Changes to a nanobody against a putative pterin-4-alpha-carbinolamine dehydratase

The target, a putative pterin-4-alpha-carbinolamine dehydratase from Pseudomonadota: MSPVLAGADRAAALASLSGWVERDDGSSLFREFVFRDFAEAFAFMTQVALAAERLEHHPDWTNRWNRVEITLSTHESGGLTERDIALAHEIDRAAL

The starting nanobody, numbered sequentially along its chain: EVQLVESGGGLVQAGGSLRLSCVASGITFGDGLQAWYRQPPGNERDWVATIFRGVEAYADSVKGRFTVSRDNAKNTLYLQMNSLEPEDTATYYCWDARNGIWGQGTLVTVSS

Modelled complex:
Amino acid sequence: MSPVLAGADRAAALASLSGWVERDDGSSLFREFVFRDFAEAFAFMTQVALAAERLEHHPDWTNRWNRVEITLSTHESGGLTERDIALAHEIDRAAL
Amino acid sequence: EVQLVESGGGLVQAGGSLRLSCVASGITFGDGLQAWYRQPPGNERDWVATIFRGVEAYADSVKGRFTVSRDNAKNTLYLQMNSLEPEDTATYYCWDARNGIWGQGTLVTVSS
């Protein structure tokens, strides 16, 4: 079980990300992605799904047409963990 | 007893290469998240690269020039730095997120 990132360590981890917004008193990360159409949004979600399986960490997300809203959290730990940071990086890479 | 020790820094001419090492003792890197940060003289510590299992991520300023890797058998994190530029001059720090531990840093100076 990954420990919760706290204090300076949390700040260091978040400094590696851009475009993600903290939510739920800092226990989750949120980002919205907008694509040309549904096919592009779905292809992006497929790539994220593969990365999530490799990392054994999965997003909470919704898709409406060309929009994908993604929330990352580590429910069992009650705060952000290294898994949230790693998945955020993979999601950002898939969106390129 | 628990510590991260960076090495491999030094003076290098622009265009050159260096490989930094970070050896962990008292803990095991394992499948946890590790990262490299750097602090240029008189500036804040900036993120450089992150590794977590098969995930590698890089700051825009170093993409294509730097490579992070880990050798779990040697409990060692590496940063291969190619095509060094004077703006890469900084003290480089190793960080282990799981245990919240930083190394003492190794100085890299890139001369023009």

All structures and binding changes described here are computed predictions, and none has been measured.

1. Problem: The starting nanobody is the first reference. In its CDR2 loop, Thr50 grazes the target's Ser16 and His89, while Phe52 lies against the target's Leu55, Glu82, Arg83 and Ala86. What follows from changing Thr50 to Ser and Phe52 to Ile?

Solution: The pair is expected to hurt badly, and the reference stays. The variant cannot be placed on the target with confidence. Both side chains shrink, and losing the broad ring may matter most, but the two effects cannot be separated.

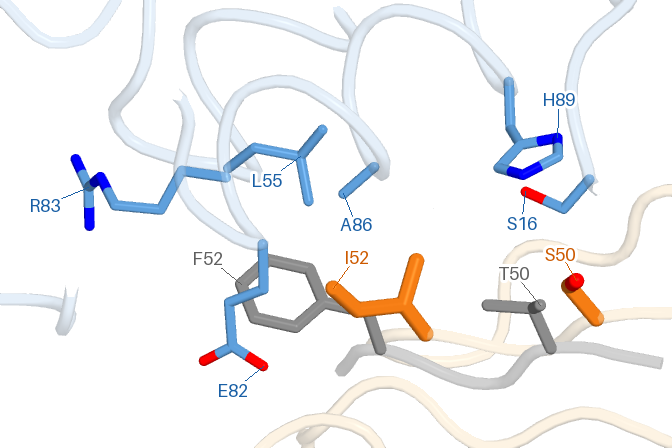
Thr50 to Ser and Phe52 to Ile near the target's Ser16, Leu55, Glu82, Arg83, Ala86 and His89, with old side chains gray, new ones orange and target residues blue. The close-ups each come from a single predicted structure, whose polar contacts are dashed; a bond that most other predictions lack is treated as absent in the text.

2. Problem: The binder's Leu33, in CDR1, rests on the target's Glu82 and Ile85 and makes a backbone hydrogen bond to Glu82, which Phe52 also touches. How does Leu33 to Phe with Phe52 to Leu fare?

Solution: This is predicted to be very harmful and is dropped. No reliable bound arrangement emerges. A ring at 33 might crowd the target's helix, or leucine might cover too little of the patch at 52.

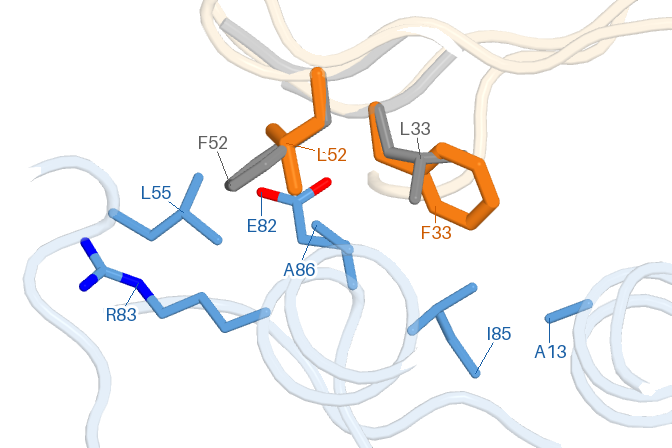
Leu33 to Phe and Phe52 to Leu, overlaid on the reference's pose, with the target's Ala13, Leu55, Glu82, Arg83, Ile85 and Ala86.

3. Problem: The binder's Phe52 meets both nonpolar and charged target residues: Leu55, Ala86, Glu82 and Arg83. What does Phe52 to Tyr do on its own?

Solution: It is expected to help, and the variant becomes the reference. Tyr52 keeps the contacts with Leu55, Glu82 and Ala86 but leaves Arg83, and the binder's Arg53 is no longer close to that positive residue. Tyrosine probably preserves the ring packing while a small shift eases repulsion between the arginines.

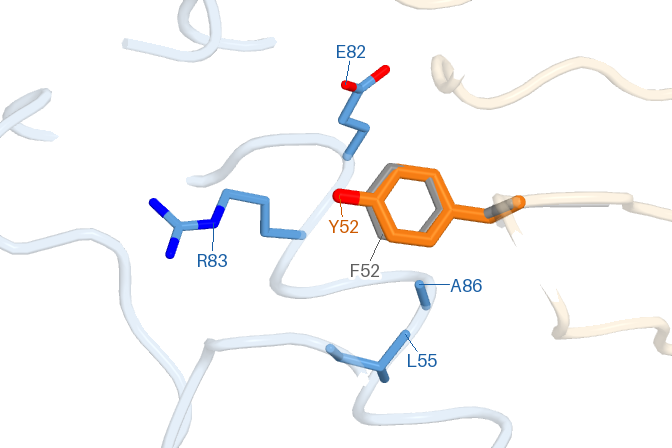
Phe52 to Tyr with the target's Leu55, Glu82, Arg83 and Ala86.

4. Problem: The binder's Val55, in CDR2, touches the target's Leu55 and Glu90. Ala97, in CDR3, only brushes the target's Leu5 and Glu82. What comes of Val55 to Ile plus Ala97 to Val?

Solution: Together they are predicted to be helpful, and both are carried forward. Each keeps the same partners. Elsewhere, the binder's Leu33 reaches the target's Ala86, and the hydrogen bond to the target's Asp9 passes from Trp95 to Trp102. Larger nonpolar side chains may give a snugger fit, though neither change can be credited alone.

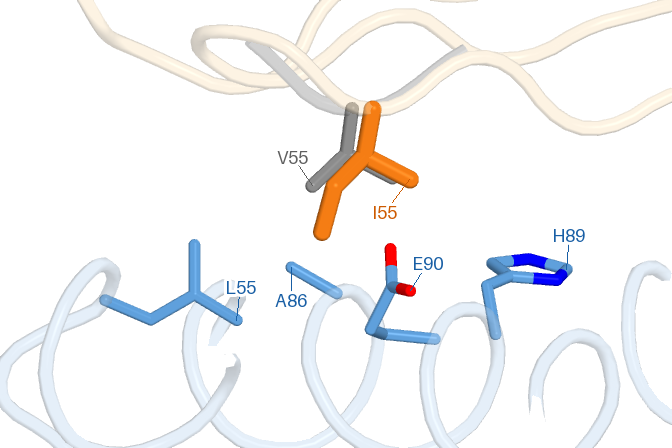
Val55 to Ile with the target's Leu55, Ala86, His89 and Glu90.

5. Problem: The binder's Ala57, in CDR2, sits against the target's His89, and Arg98, in CDR3, lies along the target's Pro3 and Glu82. What is the effect of Ala57 to Leu and Arg98 to Ser?

Solution: The combination is expected to hurt greatly and is not kept. Its position on the target is too uncertain to read contacts from. Serine may be too short to replace arginine's packing, or branched leucine may fit poorly beside His89.

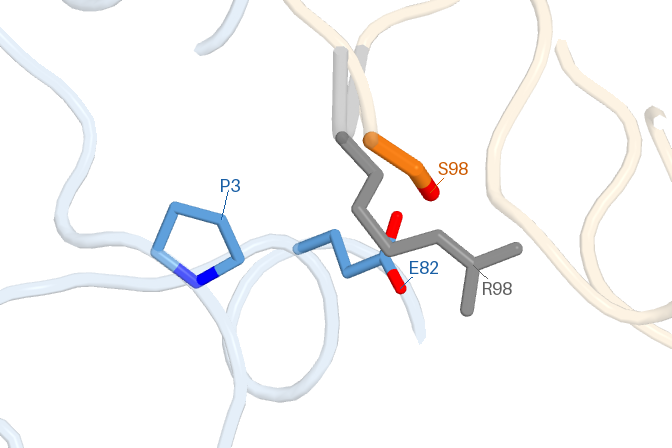
Arg98 to Ser, overlaid on the reference's pose, with the target's Pro3 and Glu82.

6. Problem: The binder's Ala57 offers just a methyl group to the target's His89. What happens with Ala57 to Trp?

Solution: The change is predicted to be helpful and joins the reference. Trp57 spreads across the target's Ala86, His89 and Glu90, hydrogen bonding to Glu90. The backbone of the binder's Glu56 gains a hydrogen bond to the target's Arg93, while Leu33 lets go of Ala86 and Ile55 of Glu90. The indole likely suits this helix by combining a wide face with an NH donor for the carboxylate.

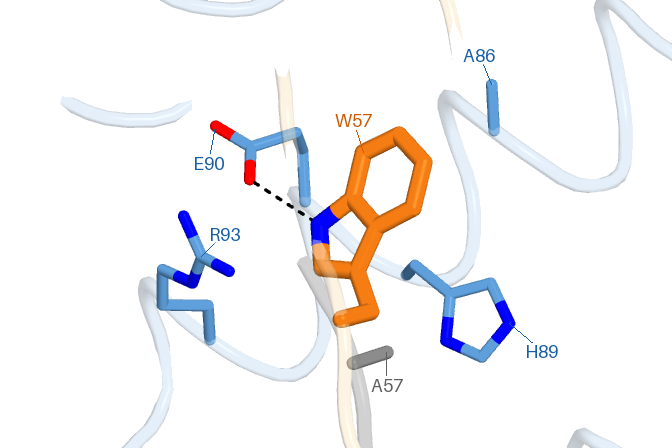
Ala57 to Trp with the target's Ala86, His89, Glu90 and Arg93.

7. Problem: The binder's Ile55 now touches only the target's Leu55. Does Ile55 to Phe make a difference?

Solution: It is predicted to be harmless but no real gain, so Ile55 stays. The ring adds contacts with the target's Ala51, Arg54 and Glu90, while the binder's Glu56 loses its backbone bond to Arg93. These may offset each other.

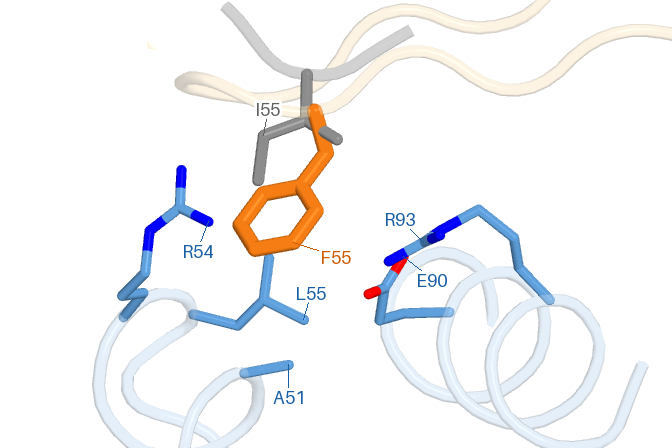
Ile55 to Phe with the target's Ala51, Arg54, Leu55, Glu90 and Arg93.

8. Problem: The binder's Glu56, in CDR2, bonds to the target's Arg93 through its backbone, and Val97 lightly touches the target's Leu5 and Glu82. What about Glu56 to Met with Val97 to Gln?

Solution: The pair is expected to hurt substantially and is discarded. Met56 keeps the backbone bond, Gln97 presses against Leu5, and the hydrogen bond to the target's Asp9 returns from Trp102 to Trp95. A polar amide may be unwelcome beside leucine, but the contacts do not clearly explain so large a loss.

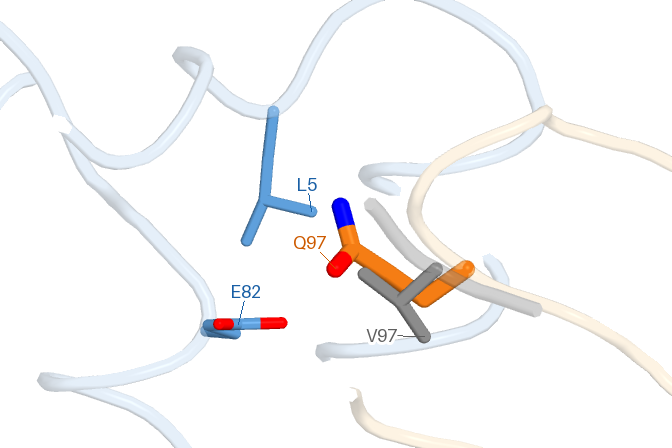
Val97 to Gln with the target's Leu5 and Glu82.

9. Problem: The binder's Tyr52 covers the target's Leu55, Glu82 and Ala86. How does Tyr52 to His compare?

Solution: Histidine is predicted to be harmful, so tyrosine remains. His52 retains only Ala86. The binder's Arg53 trades its hydrogen bond to the backbone of the target's Leu55 for simple packing, and Leu33 shifts from Ile85 to Ala86. The smaller, more polar ring probably cannot span the patch.

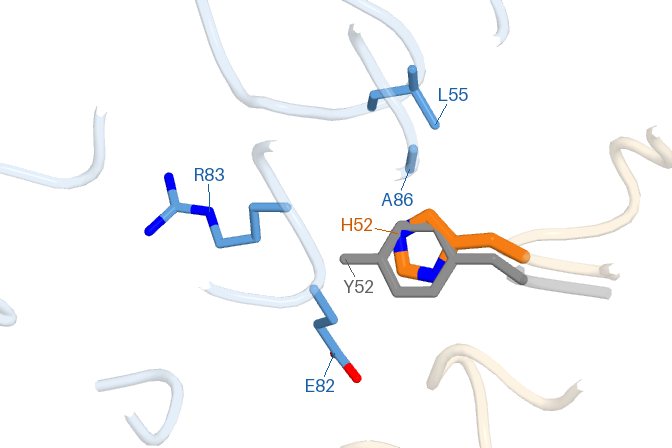
Tyr52 to His with the target's Leu55, Glu82, Arg83 and Ala86.

10. Problem: The binder's Glu56 carries a negative charge and makes a backbone hydrogen bond to the target's Arg93. What does Glu56 to Leu do?

Solution: The change is expected neither to help nor to hurt, and the reference stands. Leu56 makes the same bond, which suggests that the main chain does the work here.

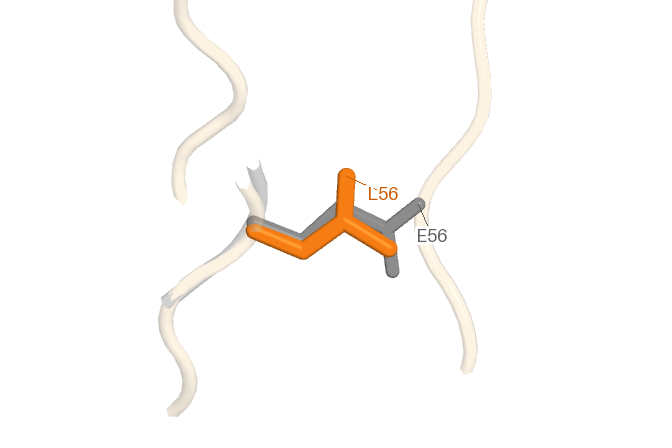
Glu56 to Leu, with no target residue near enough to be drawn.

11. Problem: Besides the backbone bond from Glu56 to the target's Arg93, the binder has Arg98 resting on the target's Pro3 and forming a salt bridge with Glu82. What results from Glu56 to Asp and Arg98 to Tyr?

Solution: The pair is predicted to be harmless, without enough benefit to be adopted. Asp56 preserves the backbone bond, and Tyr98 lies against Pro3 and Glu82. Ring packing may stand in for the lost salt bridge.

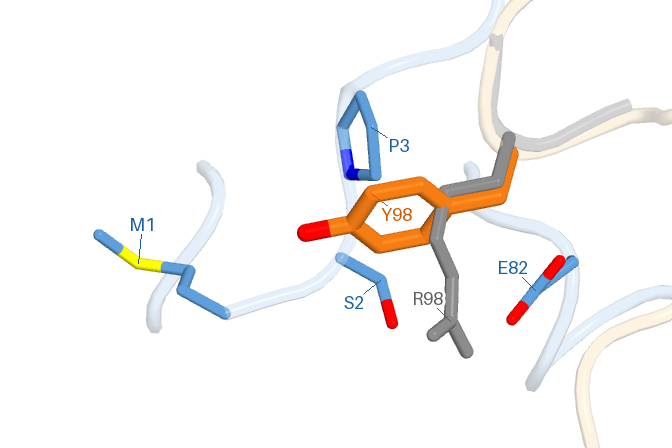
Arg98 to Tyr with the target's Met1, Ser2, Pro3 and Glu82.

12. Problem: The binder's Trp57 lies over the target's Ala86, His89 and Glu90 and donates a hydrogen bond to Glu90. How does Trp57 to Phe fare?

Solution: It is expected to hurt a great deal, and Trp57 is retained. Phe57 touches His89, Glu90 and Arg93 but loses Ala86 and the hydrogen bond. It probably puts bulk against the carboxylate without a donor to satisfy it.

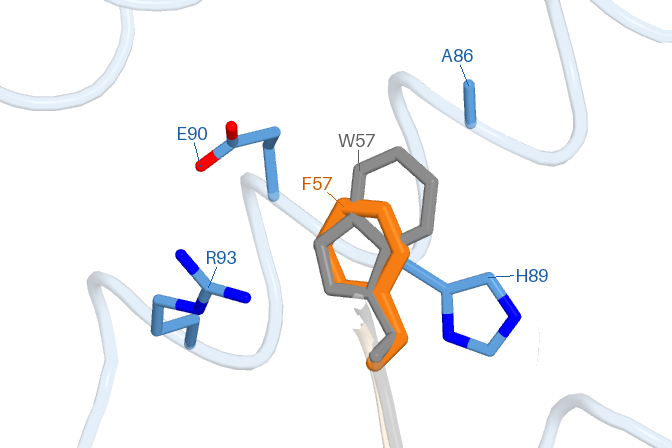
Trp57 to Phe with the target's Ala86, His89, Glu90 and Arg93.

13. Problem: The binder's Ile55 makes a nonpolar contact with the target's Leu55. What is the result of Ile55 to Tyr?

Solution: Predicted binding is essentially unchanged, and so is the reference. Tyr55 keeps Leu55 and also reaches the target's Glu90. As with phenylalanine, there seems to be room for a ring but little reward.

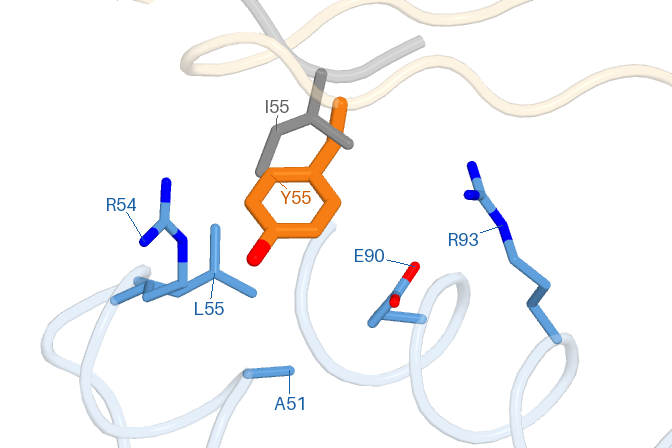
Ile55 to Tyr with the target's Ala51, Arg54, Leu55, Glu90 and Arg93.

14. Problem: The binder's Arg98 touches the target's Pro3 and pairs with the charge of Glu82. What follows from Arg98 to Lys?

Solution: Lysine is predicted to be harmless, though no improvement, and is not taken up. It keeps Pro3 and loses the salt bridge. Together with the tyrosine variant, this suggests the charge pair contributes little.

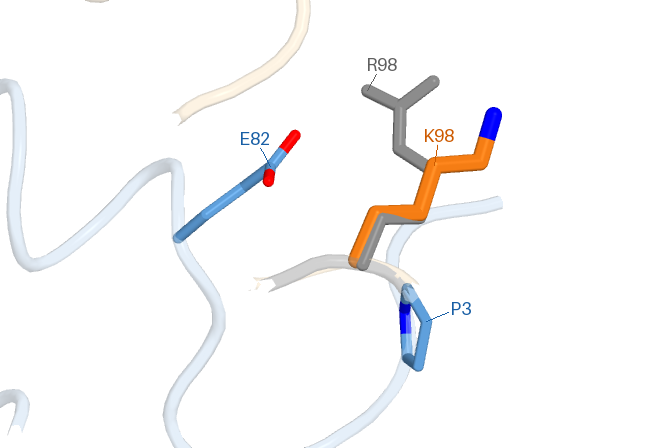
Arg98 to Lys with the target's Pro3 and Glu82.

15. Problem: The ring of the binder's Tyr52 spans the target's Leu55, Glu82 and Ala86. What does Tyr52 to Leu do with no accompanying change?

Solution: It is predicted to be severely harmful and is rejected. No trustworthy placement on the target is found. Hydrophobicity alone appears insufficient, and the patch likely needs a broad, flat ring. This could also account for trials 1 and 2.

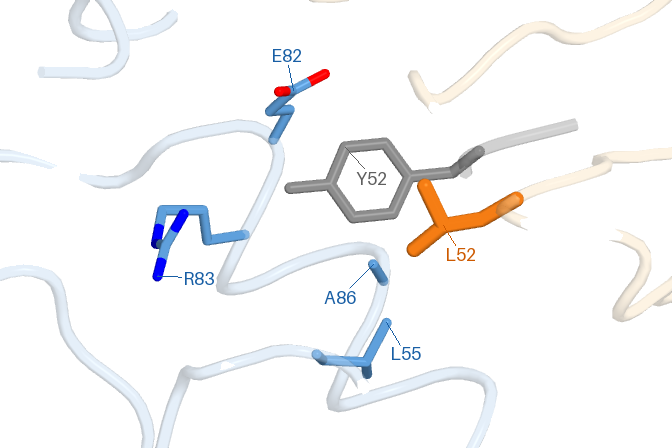
Tyr52 to Leu with the target's Leu55, Glu82, Arg83 and Ala86.

16. Problem: The binder's Trp57 contacts the target's Ala86, His89 and Glu90, with Arg93 nearby. What comes of Trp57 to Glu?

Solution: This is expected to hurt sharply, and the reference holds. Glu57 touches His89 and forms a salt bridge with Arg93, and the binder's Ile55 regains Glu90. However, the new charge sits close to the negative Glu90. That repulsion and the loss of the indole's packing and hydrogen bond probably outweigh the bridge.

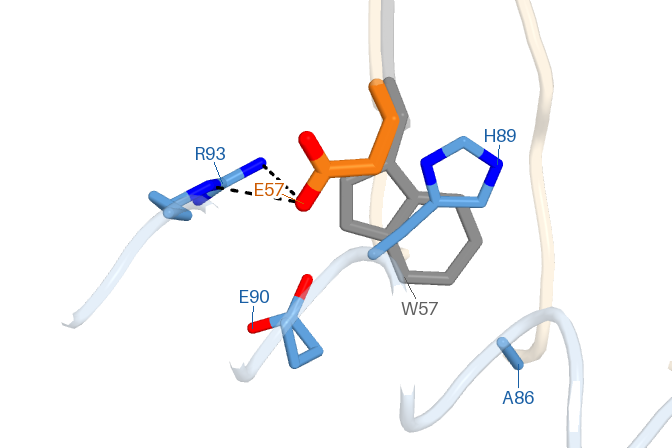
Trp57 to Glu with the target's Ala86, His89, Glu90 and Arg93.

The best design is the one from trial 6, carrying Phe52 to Tyr, Val55 to Ile, Ala57 to Trp and Ala97 to Val. It is predicted to bind far better than the start, with a confidently modelled interface.

Its sequence: EVQLVESGGGLVQAGGSLRLSCVASGITFGDGLQAWYRQPPGNERDWVATIYRGIEWYADSVKGRFTVSRDNAKNTLYLQMNSLEPEDTATYYCWDVRNGIWGQGTLVTVSS

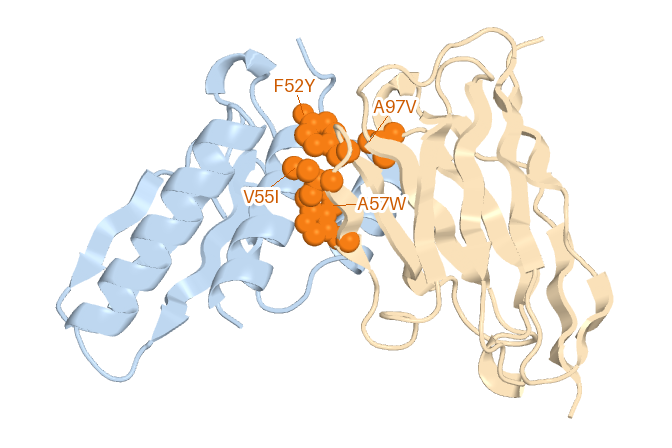
The final complex, with the target pale blue, the binder pale orange and the side chains that differ from the start as orange spheres.

Against this target, the predictions favor large aromatic side chains at binder positions 52 and 57. Tyrosine does best at 52, across the target's Leu55, Glu82 and Ala86, with phenylalanine next. Tryptophan does best at 57, where it covers the target's Ala86 and His89 and donates a hydrogen bond to Glu90.

Other binder positions are more forgiving. Position 55 takes isoleucine or a ring against the target's Leu55. Position 56 accepts glutamate, aspartate or leucine, since its backbone supplies the bond to the target's Arg93. Arginine, lysine or tyrosine at 98 can each rest on the target's Pro3.

The remaining modelled interface comes from starting residues that were never changed alone. The binder's Leu33 meets the target's Glu82 and Ile85, and Arg53 bonds to the backbone of the target's Leu55 and pairs with the target's Glu56. The binder's Tyr37, Trp47, Trp95 and Trp102 line the target's helical stretch from Asp9 to Ser16.

The predictions argue against histidine or leucine at 52 and phenylalanine or glutamate at 57. Isoleucine at 52, phenylalanine at 33, serine at 50 or 98, methionine at 56, leucine at 57 and glutamine at 97 appear only in unfavorable pairs, so they call for caution although their individual effects are unknown.